# Mutations in a nanobody designed against ribosomal protein uL29

The starting design was a nanobody (VHH) set against a helical surface of large ribosomal subunit protein uL29 from the Terrabacteria group. All structures and binding outcomes below were computed, not measured.

Target sequence: MRPQEIRALSDVELQARLRSVQEELFNLRFQMAIGQLQNYNRLTELKRDIARLKTEMRMRELRRQSA

Starting nanobody: QVQLVESGGGSVQAGGSLRLSCAASGVTSSIEYMGWFRQAPGKQREFVAAIDISSGLTYYADSVKGRFTITRDNAKNTMYLQMDSLKPEDTAVYYCNALAELGPNRYRAYWGQGTQVTVSS

Predicted complex (target, then binder):
């Protein structure tokens, strides 16, 4: 996901997106365990997306506290 | 090695409930996910539910959402699947599964021997 896409999400959409990315990561890790994973780059992308989504959620929380 | 032992299978009428248990033993510190798969006669094994050991996040197949609940008892290395509102379509052999991280981007799956669940109308 691109940073502008993440910043455009509502708080509810952000939580739902994080949940969706975590679920895909689980599925890919399972595919890896049974020797079926074809796209390791997708694993890296999902890990990065989780970090970005969590960072945005934290930044929104901090902005609410400083208002 | 990780060993998984399922229990709690049986027969029940439609609308009934069962609770499956899975106990993990052996080298369990590397387990990151535990879960359940099921296989009906003549069909491929399908995902049912899983739990992330560290975060407690749970994952469910769409066909069981709202009816099945996965939980875990850390002290006993035991996972449970509460199955409510059972349907004949839930009839299958249910397999406990554990996903262990052996290293960066290296995962191994372990399987139990399965427990039969039969739901009659």
């Amino acid at each position: 996901m691109r940073p502008q896409e993440i910043r455009a999400l509502s708080d509810v959409e952000l939580q739902a997106r994080l949940r969706s990315v975590q679920e895909e990561l689980f599925n890919l890790r399972f595919q890896m365990a049974i020797g079926q994973l074809q796209n390791y780059n997708r694993l890296t992308e999902l890990k990065r997306d989780i970090a970005r989504l969590k960072t945005e959620m934290r930044m929104r929380e901090l902005r609410r506290q400083s208002a | 090695q990780v060993q998984l032992v399922e229990s709690g299978g049986g027969s029940v009428q439609a609308g009934g409930s069962l609770r499956l248990s899975c106990a993990a033993s052996g080298v369990t510190s590397s387990i990151e996910y535990m879960g359940w798969f099921r296989q009906a006669p003549g069909k491929q094994r399908e995902f049912v539910a899983a739990i992330d050991i560290s975060s407690g996040l749970t994952y469910y197949a769409d066909s069981v959402k709202g009816r099945f609940t996965i939980t875990r008892d850390n002290a006993k290395n035991t996972m449970y699947l509460q199955m409510d509102s059972l349907k004949p379509e839930d009839t299958a052999v249910y397999y406990c599964n554990a996903l262990a991280e052996l290293g960066p981007n290296r995962y191994r799956a372990y399987w139990g021997q399965g427990t039969q669940v039969t739901v009659s109308s």

Residues are numbered sequentially along each chain, without an antibody numbering scheme. The binder's Tyr33, Phe47, Ala50 and Tyr59 surrounded target Phe26, while its Phe37, Leu99 and Trp111 lay against target Phe30. Binder Tyr33 and Tyr107 hydrogen-bonded to target Arg29, and binder Asn105 to target Lys47.

## 1. Position 57

The leucine 57 to arginine variant showed unchanged predicted binding. In the binder's CDR2, leucine had only grazed target Arg19 and Gln22. Arginine packed against Gln22 and hydrogen-bonded to it, but binder Thr58 lost its backbone hydrogen bond to Arg19, perhaps cancelling the gain. Leucine was kept.

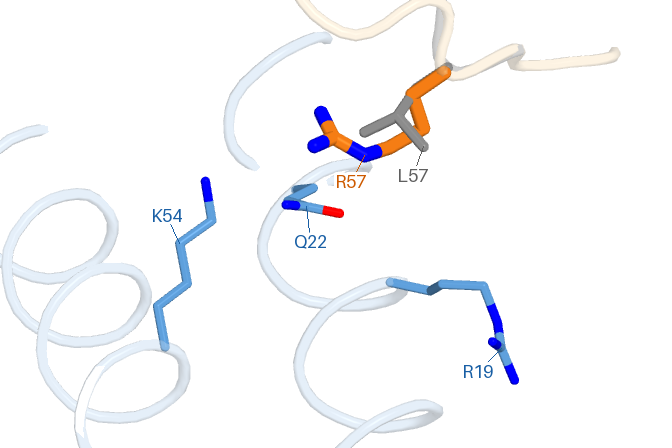
Leucine 57 to arginine beside target Arg19, Gln22 and Lys54, with the old side chain gray, the new one orange and target residues blue. Dashes in these pictures mark polar contacts in a single prediction; the discussion ignores those that don't recur across predictions.

## 2. Position 33

Predicted binding by the tyrosine 33 to arginine variant trailed that of the running best by a wide margin. This CDR1 tyrosine had covered target Phe26 and Arg29 and hydrogen-bonded to the latter. The variant had no reliable pose, but a positive charge beside Arg29 would plausibly be repelled. Tyrosine stayed.

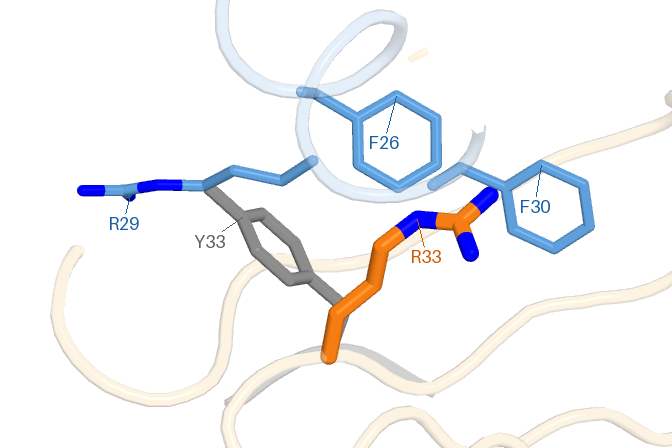
Tyrosine 33 to arginine, laid onto the earlier pose, with target Phe26, Arg29 and Phe30.

## 3. Positions 57 and 107

With leucine 57 to isoleucine and tyrosine 107 to lysine introduced, predicted affinity fell sharply. Binder Leu57 had been peripheral, whereas Tyr107 in CDR3 had rested on target Arg29, Met32 and Ala33. Lysine removed a ring and may have brought like charges together, but the variant could not be placed with confidence, and the mutations' effects were inseparable. Both were discarded.

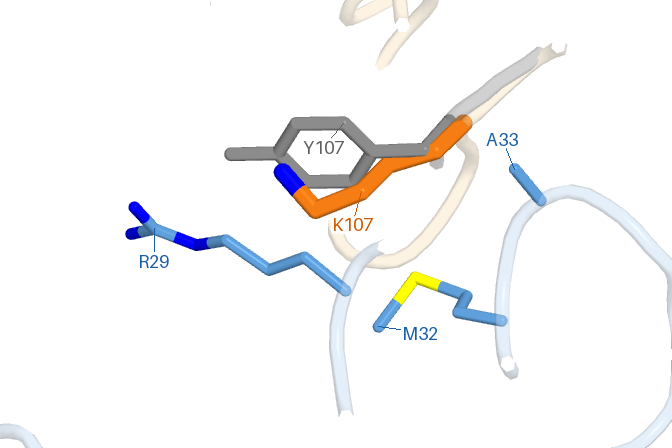
Tyrosine 107 to lysine, laid onto the earlier pose, with target Arg29, Met32 and Ala33.

## 4. Position 106

Arginine 106 to tyrosine likely left complex formation unaffected. Either side chain at this CDR3 position only brushed target Met32, which may explain why its charge and shape mattered so little. Arginine was retained.

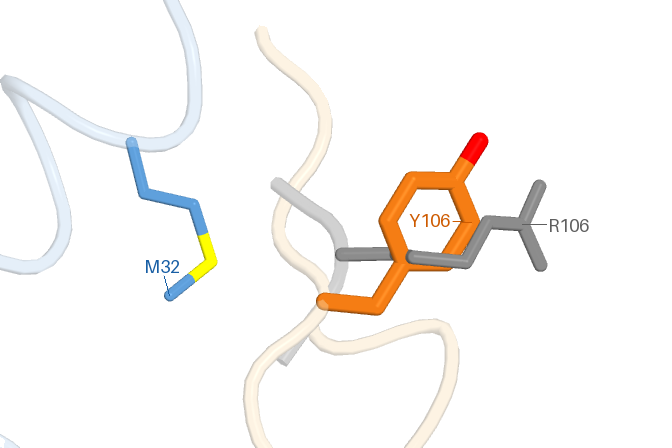
Arginine 106 to tyrosine near target Met32.

## 5. Position 58

The threonine 58 to serine variant showed much the same predicted binding. This CDR2 residue hydrogen-bonded to target Arg19 through backbone, a contact that survived removal of the methyl group. Binder Leu57 settled against target Gln22 without evident benefit. The running best was unchanged.

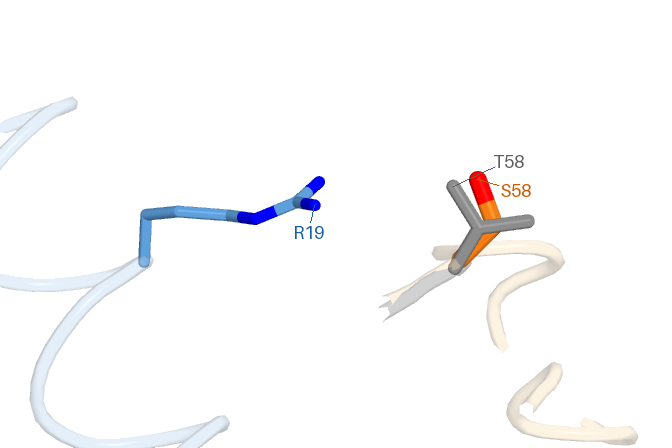
Threonine 58 to serine beside target Arg19.

## 6. Positions 107 and 108

Predicted binding by the variant combining tyrosine 107 to phenylalanine and arginine 108 to asparagine resembled that of the running best. Phenylalanine gave up the hydrogen bond to target Arg29 but still lay on Arg29, Met32 and Ala33, suggesting that the ring mattered more than the hydroxyl in this pose. Binder residue 108 remained marginal, and Leu57 again met target Gln22. Neither mutation was kept.

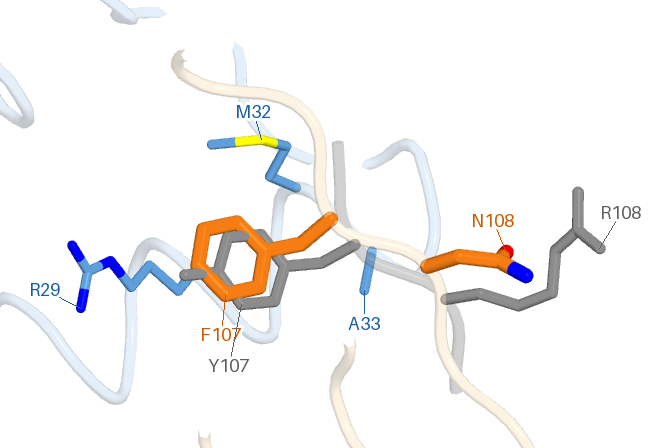
Tyrosine 107 to phenylalanine and arginine 108 to asparagine, with target Arg29, Met32 and Ala33.

## 7. Positions 33 and 99

With tyrosine 33 to threonine and leucine 99 to valine introduced, predicted affinity rose. Threonine preserved the hydrogen bond to target Arg29 but no longer covered Phe26. Valine, in CDR3, stayed on target Arg29 and exchanged Phe30 for Met32.

The whole pose shifted. Binder Glu32 gained a salt bridge to target Lys47, and framework Phe37 reached target Ala33 and Ile34. In CDR2, Ala50, Thr58 and Tyr59 lost contacts with target Phe26, Arg19 and Glu23, respectively. The smaller side chains may have allowed this reseating, although neither could be credited alone. The double mutant became the running best.

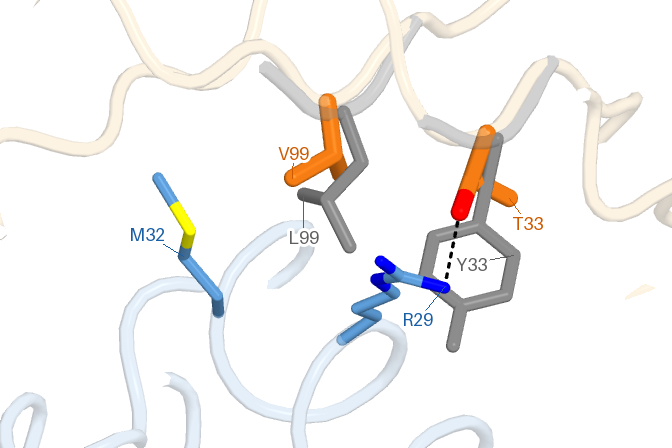
Leucine 99 to valine and tyrosine 33 to threonine, with the old binder laid onto the new pose beside target Arg29 and Met32.

## 8. Position 32

Glutamate 32 to aspartate likely disfavored complex formation. The shorter CDR1 side chain kept the salt bridges to target Arg29 and Lys47, but packed on Arg29 instead of Lys47, and binder Val99 lost its contact with Arg29. Reach apparently mattered in addition to charge. Glutamate was kept.

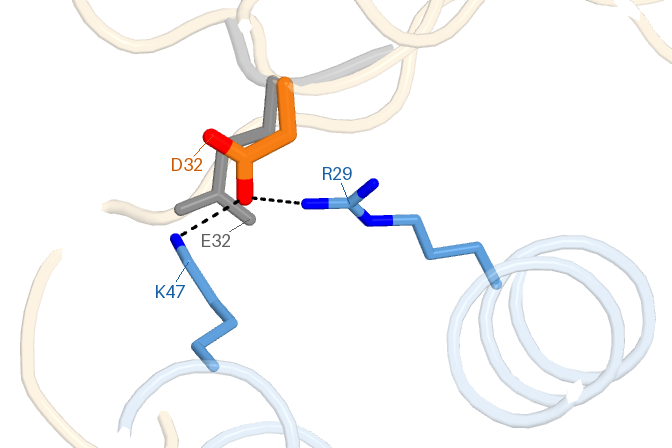
Glutamate 32 to aspartate with target Arg29 and Lys47.

## 9. Positions 50 and 108

The variant carrying alanine 50 to leucine and arginine 108 to histidine showed far poorer predicted binding. The original binder residues had made only glancing contact with target Phe26 and Met32, respectively. Leucine may have crowded the space beside Phe26, but with no dependable pose and both mutations present, the cause remained uncertain. Both were dropped.

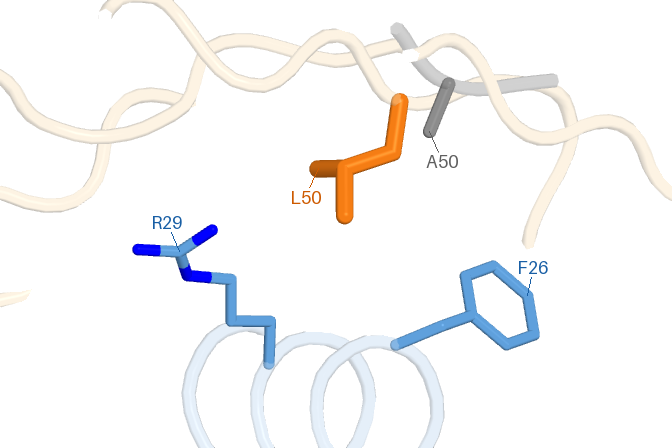
Alanine 50 to leucine near target Phe26 and Arg29.

## 10. Position 99

Predicted binding by the valine 99 to isoleucine variant surpassed that of the running best. Isoleucine maintained the packing on target Arg29 and Met32 and extended it to Ala33. Its extra carbon probably filled a small nonpolar gap while preserving valine's branched shape. The mutation was carried forward.

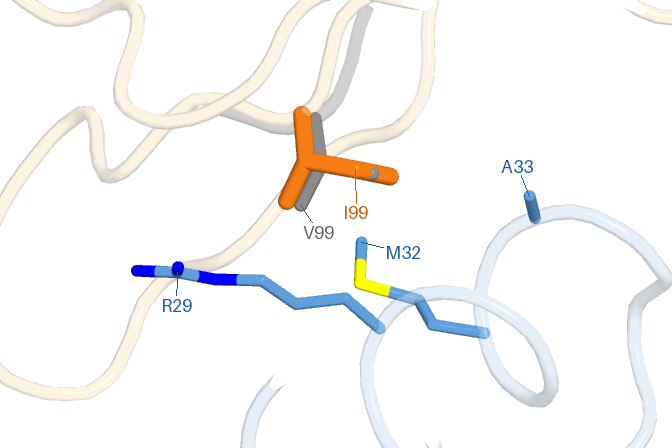
Valine 99 to isoleucine with target Arg29, Met32 and Ala33.

## 11. Positions 105 and 108

With asparagine 105 to aspartate and arginine 108 to valine introduced, predicted affinity fell steeply. Asparagine, in CDR3, had hydrogen-bonded to target Asn41 and Thr44. Aspartate, which lacks the amide's donor group, held only the bond to Thr44 and merely packed on Asn41. Binder residue 108 still just skimmed target Met32.

Binder Ile99 also lost target Ala33, and binder Tyr107 lost a hydrogen bond to target Lys47. The loop may have been disturbed by either mutation, and neither was retained.

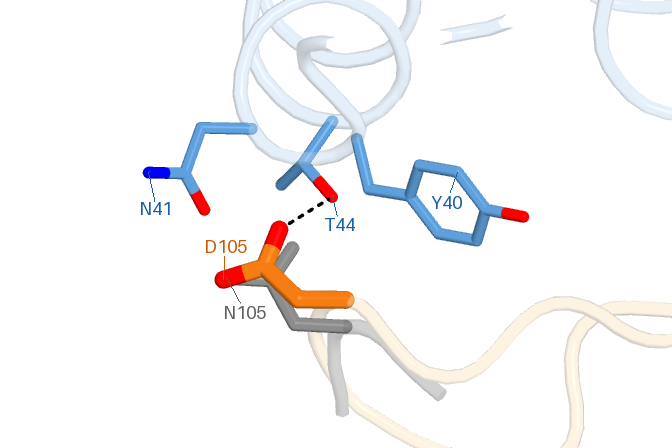
Asparagine 105 to aspartate with target Tyr40, Asn41 and Thr44.

## 12. Position 33

Threonine 33 to methionine likely favored complex formation. Methionine gave up the hydrogen bond to target Arg29 and instead packed against both that residue and Phe26. A flexible, uncharged chain appeared well suited to the phenyl ring and the aliphatic part of the arginine. This variant became the running best.

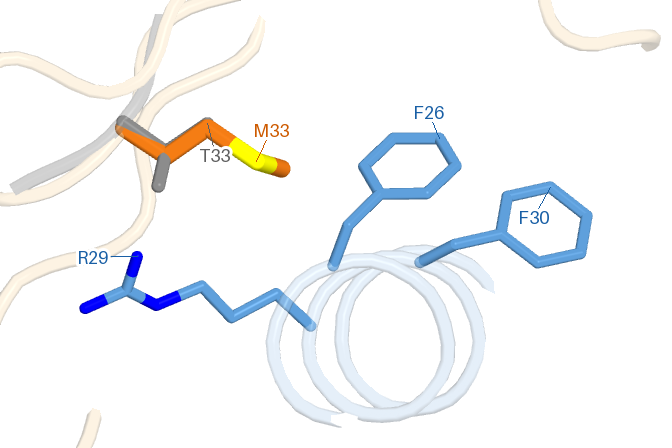
Threonine 33 to methionine with target Phe26, Arg29 and Phe30.

## 13. Position 59

The tyrosine 59 to leucine variant showed much poorer predicted binding. Leucine in CDR2 still packed on target Phe26, which binder Ala50 now also reached, while binder Tyr107 lost its hydrogen bond to the backbone of target Thr44. These changes did not readily explain so large a loss, although a flat aromatic ring may suit Phe26 better. Tyrosine stayed.

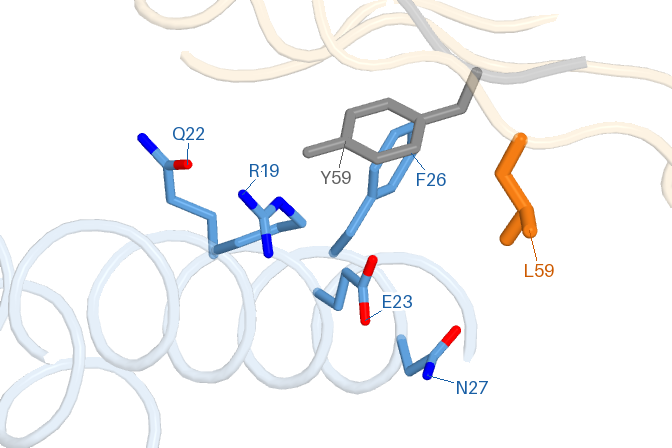
Tyrosine 59 to leucine with target Arg19, Gln22, Glu23, Phe26 and Asn27.

## 14. Position 32

Predicted binding by the glutamate 32 to methionine variant lagged far behind that of the running best. Methionine packed on target Arg29 but could not replace the salt bridges to Arg29 and Lys47, and binder Tyr107 stopped packing on Lys47. Together with the aspartate result, this suggested a need for both negative charge and length. Glutamate was retained.

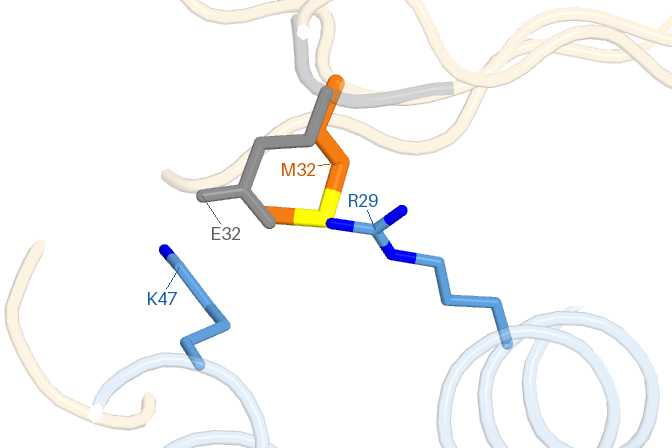
Glutamate 32 to methionine with target Arg29 and Lys47.

## 15. Positions 52 and 107

With aspartate 52 to isoleucine and tyrosine 107 to glutamate introduced, predicted affinity dropped substantially. In CDR2, isoleucine forfeited the salt bridge to target Arg29 and found no stable contact. Binder Tyr107 had packed on target Met32, Tyr40, Leu43 and Lys47 and hydrogen-bonded to Thr44. Glutamate kept Met32 and Leu43 and formed salt bridges to Arg29 and Lys47, but lost Tyr40 and Thr44.

Binder Glu32 meanwhile lost its hold on target Lys47, so the new acid may only have displaced an existing partner. The mutations' separate effects were unknown, and both were discarded.

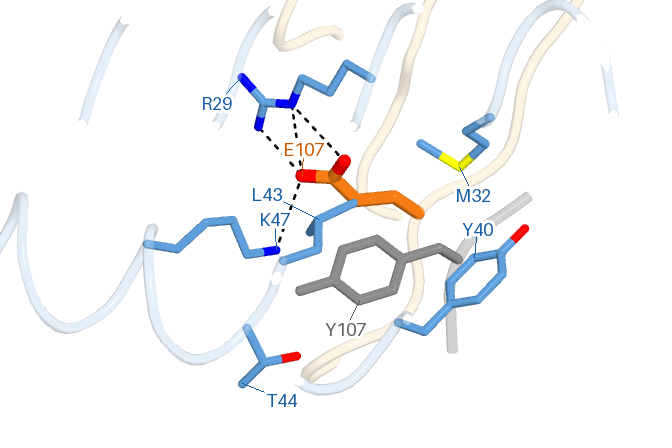
Tyrosine 107 to glutamate with target Arg29, Met32, Tyr40, Leu43, Thr44 and Lys47.

## 16. Position 109

Alanine 109 to leucine likely made little difference to complex formation. The larger CDR3 side chain packed on target Met32 and Ala33, which alanine had scarcely reached, but binder Ile99 lost Ala33. One nonpolar contact seemed to replace another, and alanine was kept.

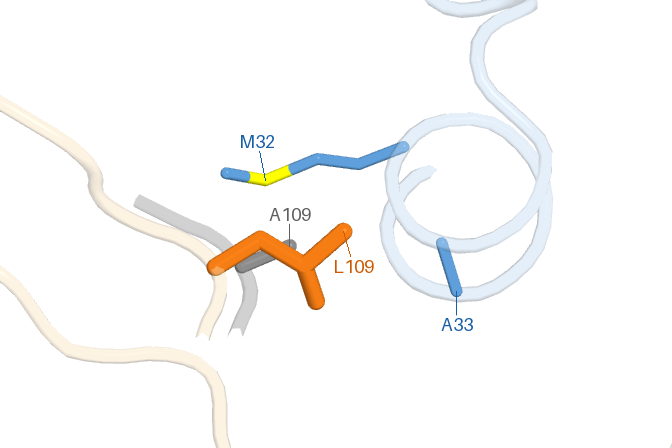
Alanine 109 to leucine with target Met32 and Ala33.

## The final design and what the predictions favored

The best design overall came from trial 12 and differed from the start by tyrosine 33 to methionine and leucine 99 to isoleucine. Its interface was modelled with confidence, and its predicted binding was far better than that of the starting design.

Final nanobody: QVQLVESGGGSVQAGGSLRLSCAASGVTSSIEMMGWFRQAPGKQREFVAAIDISSGLTYYADSVKGRFTITRDNAKNTMYLQMDSLKPEDTAVYYCNAIAELGPNRYRAYWGQGTQVTVSS

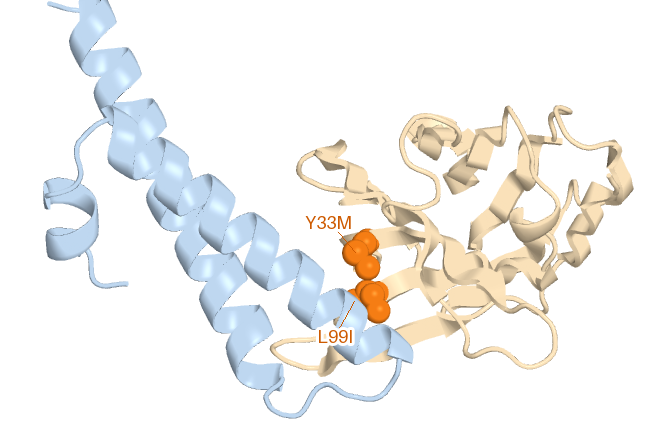
The final complex, with the target pale blue, the binder pale orange and the side chains that differ from the start as orange spheres.

The predictions favored nonpolar cover for the target's Phe26, Phe30, Met32, Ala33 and Ile34. The binder supplied it through flexible Met33, branched Ile99, aromatic Tyr59 and the framework residues Phe37, Phe47 and Trp111. The target's Arg29 and Lys47 were met by acids: binder Glu32 bridged both, Asp52 paired with Arg29, and Glu101 with Lys47. Binder Asn105 and Tyr107 hydrogen-bonded around target Asn41 and Thr44, with the tyrosine also packing broadly.

The predictions argued against arginine at binder position 33, a shorter or neutral residue at 32, and leucine at 59. Bulk at 50, loss of the acid at 52 and charge at 105 or 107 also looked unfavorable, though each was tested only in a pair. Additional peripheral contacts at 57 or 109 brought no predicted gain when a neighboring contact was lost in exchange.